Target, a BON domain-containing protein from Actinomycetes: VGVVARRDLLRTLLHDDDVIAAKVRALLDDYAGSRRRWTVEVTGGAVVIGGEFADAAERAVVAALAHTAAGVTDVSLRPATGVRLGWDD

Starting nanobody, numbered sequentially along its chain: QVQLQESGGGLVQAGGSLRLSCAASGRTSGIELMGWFRQAPGKEREFVATISWDSGSTYYTDSVKGRFTISRDNAKNTVYLQMNSLKPDDTAVYYCAALANISDDPYYYRYKEYWGQGTQVTVSS

Here is the predicted structure of the unmutated complex.
Amino acid sequence: VGVVARRDLLRTLLHDDDVIAAKVRALLDDYAGSRRRWTVEVTGGAVVIGGEFADAAERAVVAALAHTAAGVTDVSLRPATGVRLGWDD
Amino acid sequence: QVQLQESGGGLVQAGGSLRLSCAASGRTSGIELMGWFRQAPGKEREFVATISWDSGSTYYTDSVKGRFTISRDNAKNTVYLQMNSLKPDDTAVYYCAALANISDDPYYYRYKEYWGQGTQVTVSS
């Protein structure tokens, strides 16, 4: 490994999937605290949040919060019931 | 693409009221939710209120319940945030957001997110 400029290291950390996941988890914890047990997985900036959602409004808030984290390119929610069309509403 | 235009911000005394508006234009057919977020200096953007496009269901962060009311005019693709009993802690830039469902998989909800430019609300004591 050659010399890595400090600017390049910071850019790598900003786009690192683990860093993105930590930011998203922090935002969700601030929103809901321990009331929800959501999983957060990030791959190439694409975020998948799985778990129980109370209704469409909560799903939308969770998606919007995740989109505020730097490096996020796409957000998907996987409801615990396995069908997205609102069957668990 | 969707364009969002906020209006209604300003300076107001504590205890006062403001009404924010956000008009959506462009390709609005996929919008499932509109809402308001806010960001005070040095803080992360915070959820304020949302309204579901289909059901009209509303959600509020705890600190604004009973004081803020979100509503929608379907004919105008516009949402409003009526802010009453304003406190200095409500000072922030308020952002309108719209979330459009772009799901192409039966097991996932995927959203495209649009944001306005923000409108400043300042509450003086």

All structures here are predicted, and every verdict on binding is computed from them rather than measured.

## Candidate 1: R110N

Problem: Arg110, in the binder's CDR3 loop, forms a salt bridge with target Asp74. What happens when R110N substitutes a short, neutral amide?

Solution: Predicted binding is about the same, and the starting design remains the reference, the best design so far. Asn110 only grazes target Asp74, Val75 and Ser76, and binder Tyr109 stops packing against target Leu77. The salt bridge appears dispensable.

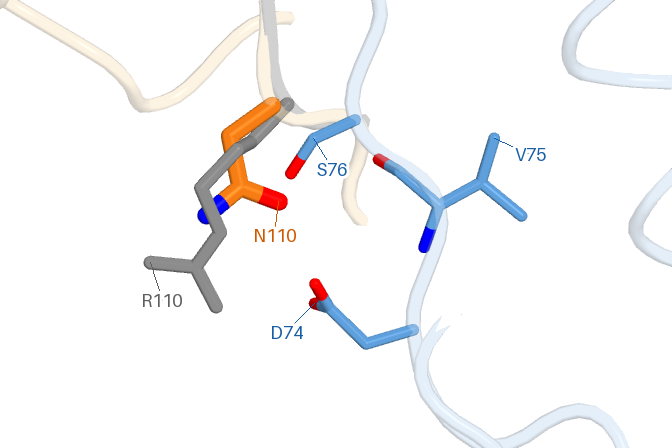
R110N is shown beside target Asp74, Val75 and Ser76, with the old side chain gray, the new one orange and target residues blue. These views use one predicted model apiece and draw its polar contacts as dashes; the discussion ignores those that don't recur across predictions.

## Candidate 2: Y109E

Problem: Binder Tyr109 rests against target Arg59, Leu77 and Pro79, and its backbone hydrogen-bonds to that of Leu77. How does Y109E, placing an acid near the arginine, fare?

Solution: It is predicted to diminish binding and is dropped. No reliable pose emerges, but the opposite charge probably cannot replace the ring's broad packing surface.

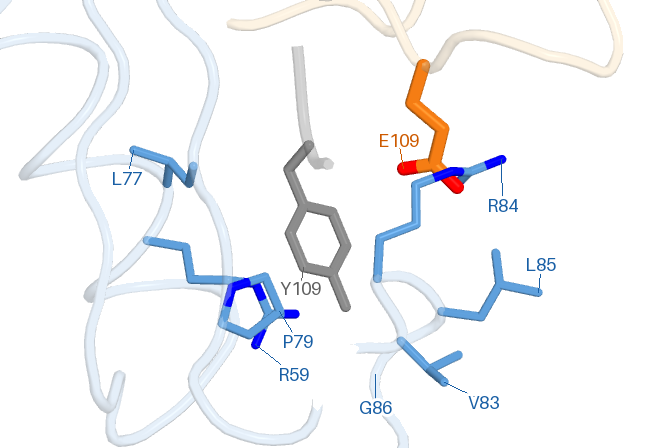
Y109E is overlaid on the reference pose near target Arg59, Leu77 and Pro79.

## Candidate 3: Y109R

Problem: What if Y109R instead puts a long, positive side chain where the ring meets target Arg59, Leu77 and Pro79?

Solution: This is also a poorer predicted binder, and its placement is uncertain. Since either charge does worse, the missing ring is the likelier cause.

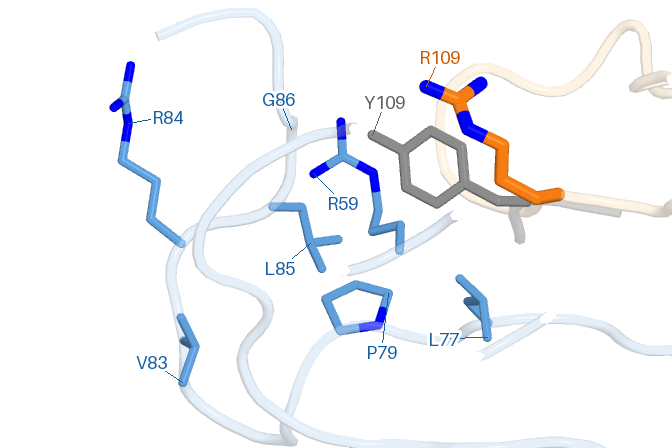
Y109R appears with target Arg59, Leu77 and Pro79.

## Candidate 4: S103G, R110S, Y111F

Problem: In CDR3, Ser103 has no consistent target contact, Arg110 pairs with target Asp74, and Tyr111 lies against target Ala63 and Leu77. What do S103G, R110S and Y111F do together?

Solution: They are predicted to diminish binding, so none is kept. The model offers no dependable pose. Glycine may loosen the loop, or the tyrosine hydroxyl may matter, but the effects cannot be separated.

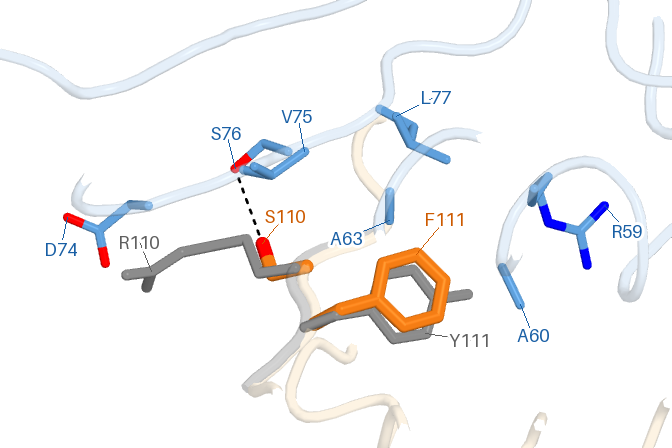
Y111F and R110S are drawn with target Ala63, Asp74 and Leu77.

## Candidate 5: Y109F

Problem: Y109F removes only the hydroxyl from the ring touching target Arg59, Leu77 and Pro79. Does that group matter?

Solution: Predicted binding is essentially unchanged, and the reference stands. Phe109 retains the packing with target Arg59 and Pro79 and the backbone bond to Leu77. Set beside the charged replacements, this suggests that the aromatic ring does the work.

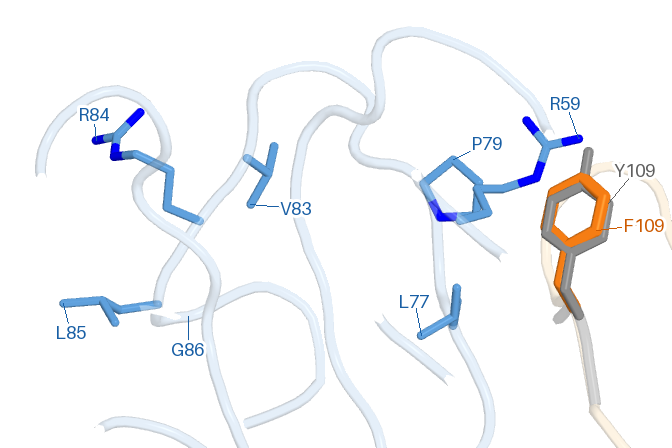
Y109F is shown against target Arg59, Leu77 and Pro79.

## Candidate 6: R110L

Problem: R110L exchanges the binder's partner for target Asp74 for a hydrophobic side chain. What follows?

Solution: The candidate is a comparable predicted binder, so the reference keeps Arg110. Leu110 merely brushes target Asp74, Val75 and Ser76. With both polar and nonpolar replacements tolerated, this side chain seems to contribute little.

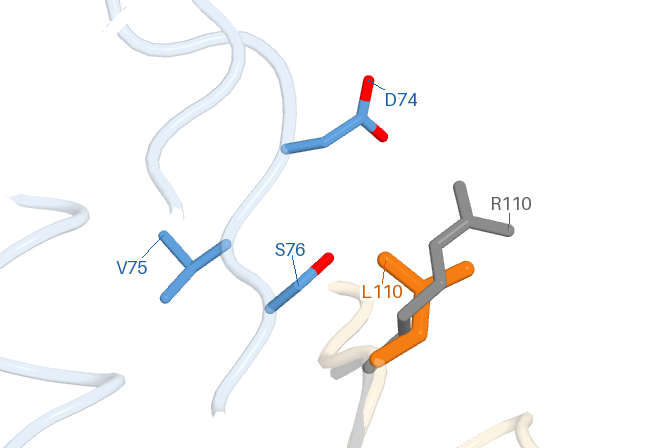
R110L appears beside target Asp74, Val75 and Ser76.

## Candidate 7: Y107N, Y108R, Y111N

Problem: In CDR3, Tyr107 skims target Leu77, Arg78 and Pro79, Tyr108 covers target Val48, Ser76 and Arg78, and Tyr111 meets target Ala63 and Leu77. How does the loop fare with the polar edits Y107N, Y108R and Y111N?

Solution: The result is a poorer predicted binder and is set aside. It cannot be placed with confidence. Lost aromatic packing is a plausible cause, though no single edit can be blamed.

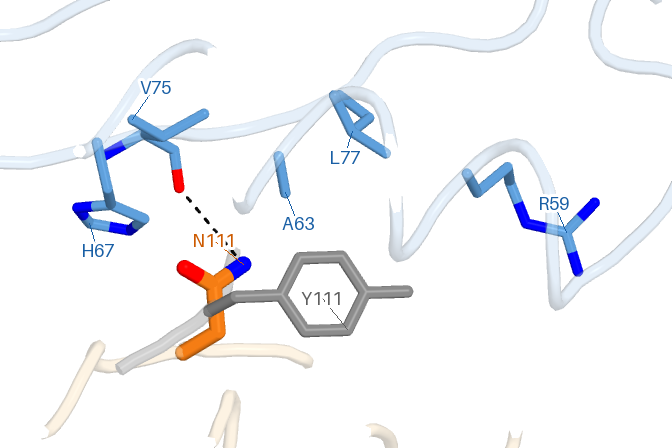
Y111N is drawn with target Arg59, Ala63, His67, Val75 and Leu77.

## Candidate 8: E113R

Problem: Glu113, late in CDR3, touches and hydrogen-bonds to His67 on a target helix. What does reversing its charge with E113R do?

Solution: The edit is predicted to boost binding, and this candidate becomes the reference. Arg113 keeps both interactions and adds a hydrogen bond to the His67 backbone, while binder Leu33 gains contact with target Ala64. Arginine's reach and ability to donate hydrogen bonds probably help.

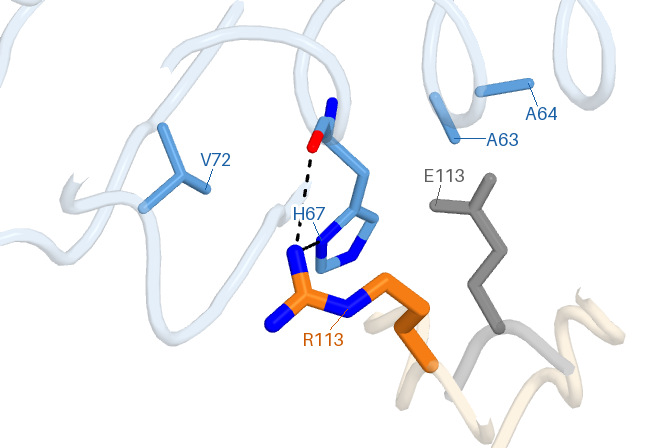
E113R is shown near target Ala63, Ala64 and His67.

## Candidate 9: E32M, R110S, Y111L

Problem: Glu32 in CDR1 grazes target Ala60, and binder Arg110 pairs with target Asp74. Binder Tyr111 packs against target Ala63 and Leu77, and its backbone now bonds to target His67 and Val75. What comes of E32M, R110S and Y111L?

Solution: This is a far poorer predicted binder, and the reference holds. No trustworthy pose results. Because position 110 tolerates other replacements, suspicion falls more on losing the well-packed Tyr111 ring, although this candidate does not isolate it.

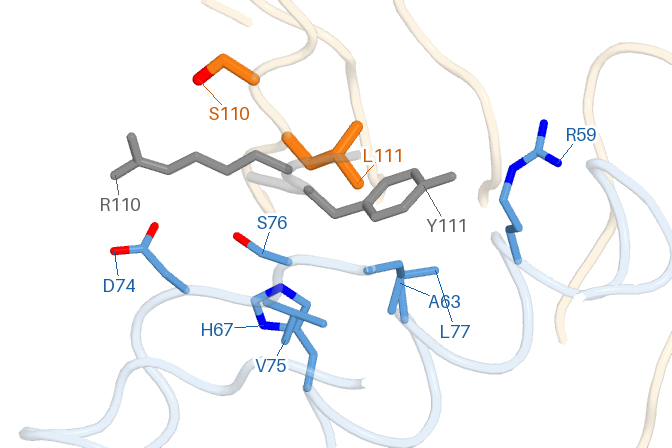
Y111L and R110S are overlaid on the reference pose near target Ala63, His67, Asp74 and Leu77.

## Candidate 10: S52L

Problem: Ser52, in the binder's CDR2, sits against Ala57 on the target helix. How does the larger, greasier side chain of S52L suit that spot?

Solution: S52L is predicted to diminish binding greatly and is discarded. The pose is unresolved, but leucine may be too bulky for a gap that serine already fills.

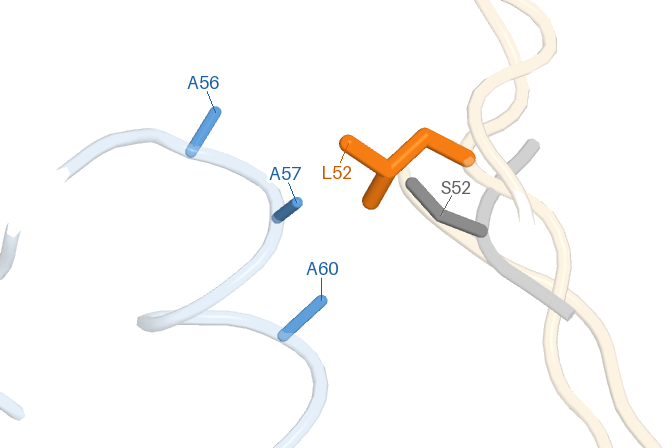
S52L appears with target Ala56, Ala57 and Ala60.

## Candidate 11: Y111V

Problem: Binder Tyr111 spans Ala63 on the target helix and Leu77 on a target strand. With Y111V alone, can a small hydrophobic residue do that job?

Solution: Valine makes a much poorer predicted binder, so tyrosine stays. The model settles on no clear pose. Valine probably lacks the reach to cover both surfaces, supporting the idea that edits here contribute to the earlier combined losses.

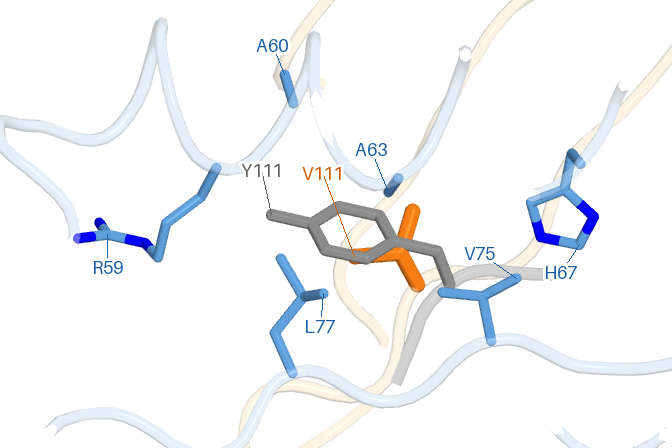
Y111V is drawn among target Ala63, His67, Val75 and Leu77.

## Candidate 12: L33Y, Y107D, R113E

Problem: Leu33 in CDR1 contacts target Ala60, Val61 and Ala64. Binder Tyr107 lightly touches target Leu77 through Pro79, Arg84 and Trp87, and binder Arg113 bonds to target His67. What is the net effect of L33Y, Y107D and the reversion R113E?

Solution: Together they are predicted to boost binding, and all pass into the new reference. The pose shifts. Tyr33 lies over target Ala56, Ala57 and Ala60 and hydrogen-bonds to the Ala57 backbone. Asp107 makes only glancing contact, while Glu113 touches target Ala64 and bonds to His67.

In the framework, Phe37 trades target Thr68 for Val61 and Leu65, and Glu44 reaches target Lys23. Binder Phe47 and Ser52 lose target Leu65 and Ala57, respectively. The target's small alanines plausibly leave room for a flat ring, though this comparison alone cannot assign credit.

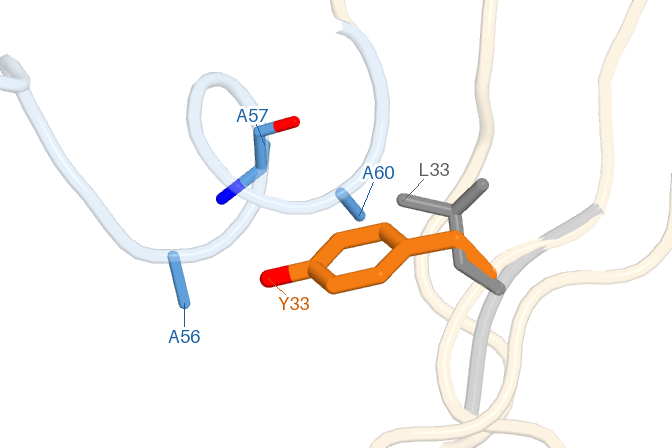
L33Y is shown by target Ala56, Ala57 and Ala60, with the old binder laid onto the new pose.

## Candidate 13: Y108Q, R110L, Y111D

Problem: Binder Tyr108 now leans on target Arg78, Arg110 on target Asp74 and Ser76, and Tyr111 on target Arg59, Ala60, Ala63 and Leu77. Where do Y108Q, R110L and Y111D lead?

Solution: They are predicted to diminish binding sharply and are not kept. In a shifted pose, binder Asp111 and Glu32 form salt bridges with target Arg59, and Asp111 packs and pairs backbones with target Leu77. However, Gln108 and Leu110 hardly reach the target, and framework contacts with target Lys23, Leu27 and Val61 are lost. The new charge pairs apparently cannot repay the lost packing.

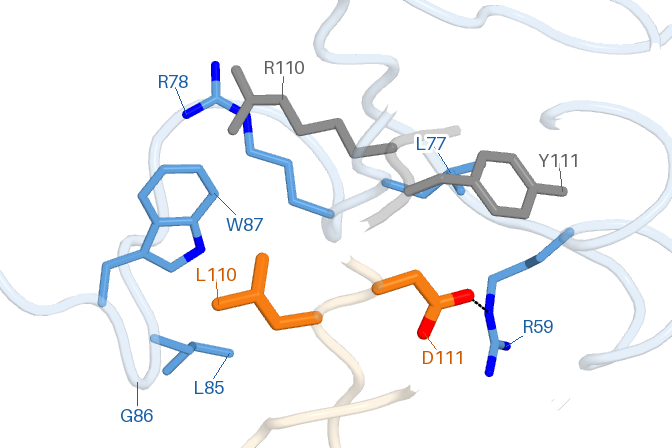
Y111D and R110L appear near target Arg59, Leu77 and Arg78, with the old binder laid onto the new pose.

## Candidate 14: E113M

Problem: Binder Glu113 packs against target Ala64 and His67 and hydrogen-bonds to the histidine. What if E113M offers similar length without the polar tip?

Solution: A far poorer predicted binder results, and Glu113 stays. There is no firm pose to inspect. Glutamate and arginine both bond to His67 despite their opposite charges, so methionine's weak hydrogen bonding is the likely shortcoming.

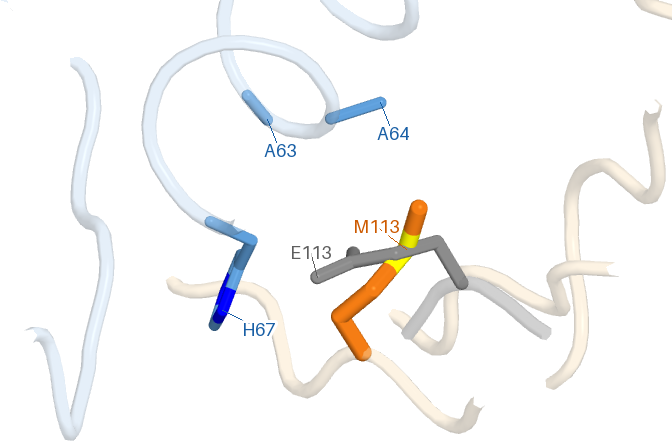
E113M is drawn beside target Ala63, Ala64 and His67.

## Candidate 15: Y59M, L99A, Y111K

Problem: Tyr59 in CDR2 touches target Ala57, Leu99 in CDR3 touches target Ala60, and binder Tyr111 nestles among target Arg59, Ala60, Ala63 and Leu77. How do Y59M, L99A and Y111K fare?

Solution: The set is predicted to diminish binding severely, leaving the reference unchanged. No convincing pose is found. Each edit may remove packing from the helix, and lysine may repel target Arg59, but their shares are unknown.

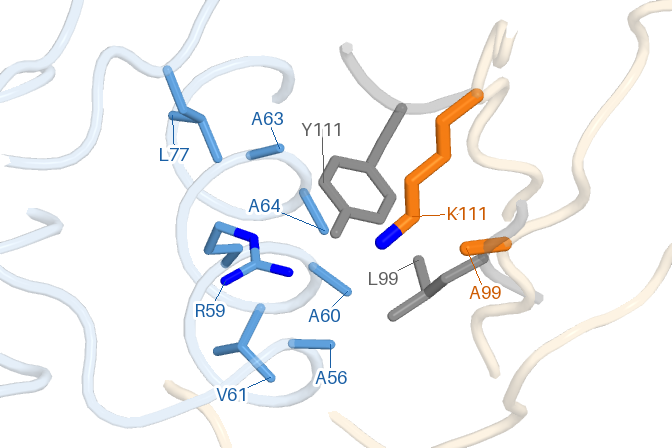
Y111K and L99A are overlaid on the reference pose near target Arg59, Ala60, Ala63 and Leu77.

## Candidate 16: D107Y

Problem: Binder Asp107 only skims target Leu77, Arg78 and Pro79. Does restoring the original ring with D107Y make a difference?

Solution: It gives a better predicted binder, which becomes the reference. Tyr107 now packs against Val83 in a target loop, whose nonpolar side chain probably suits a ring better than a short acid. The earlier gain thus seems to have come despite Y107D.

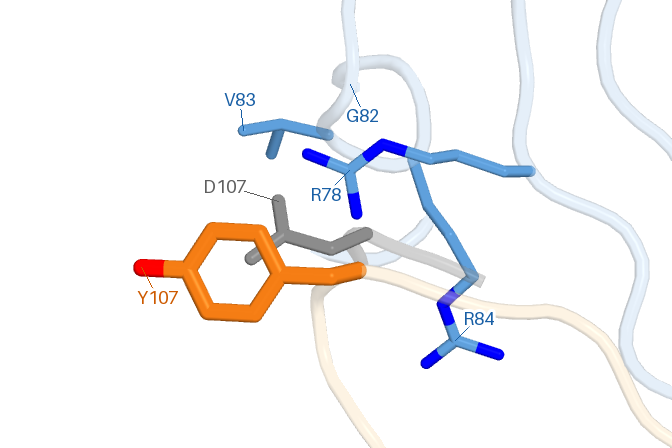
D107Y is shown with target Arg78, Gly82, Val83 and Arg84.

## What the predictions favor

The best design overall is candidate 16: QVQLQESGGGLVQAGGSLRLSCAASGRTSGIEYMGWFRQAPGKEREFVATISWDSGSTYYTDSVKGRFTISRDNAKNTVYLQMNSLKPDDTAVYYCAALANISDDPYYYRYKEYWGQGTQVTVSS

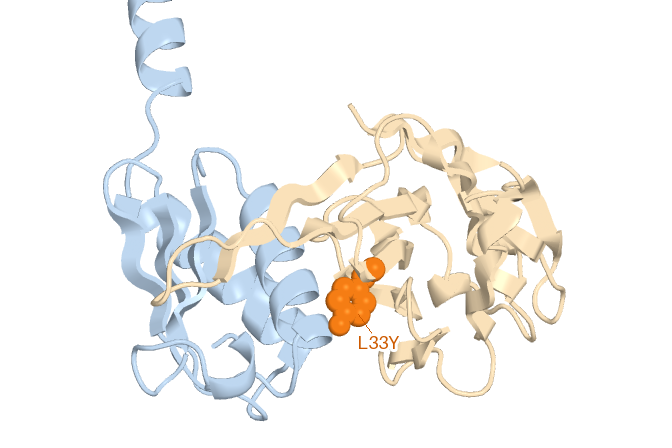
The final complex shows the target in pale blue and the binder in pale orange, with the L33Y side chain as orange spheres.

This design is a far better predicted binder than the start, although its modelled interface is only moderately confident. Positions 107 and 113 have reverted, so L33Y is the sole difference and accounts for the net gain.

The predictions favor aromatic binder side chains across the target's alanine-rich helix and neighboring strand: tyrosine at 33 over target Ala56, Ala57 and Ala60, tyrosine at 111 between target Ala63 and Leu77, and tyrosine or phenylalanine at 109 against target Arg59 and Pro79. Binder Tyr107 extends this coverage to target Val83. Binder Tyr108 and the framework aromatics also pack against the target, though none is tested alone.

At binder position 113, the models favor a hydrogen-bonding partner for target His67, of either charge. Position 110 looks tolerant and position 52 seems best kept small, at least before the pose shifts. The predictions argue against methionine at 113, charge at 107 or 109, and giving up the ring at 111.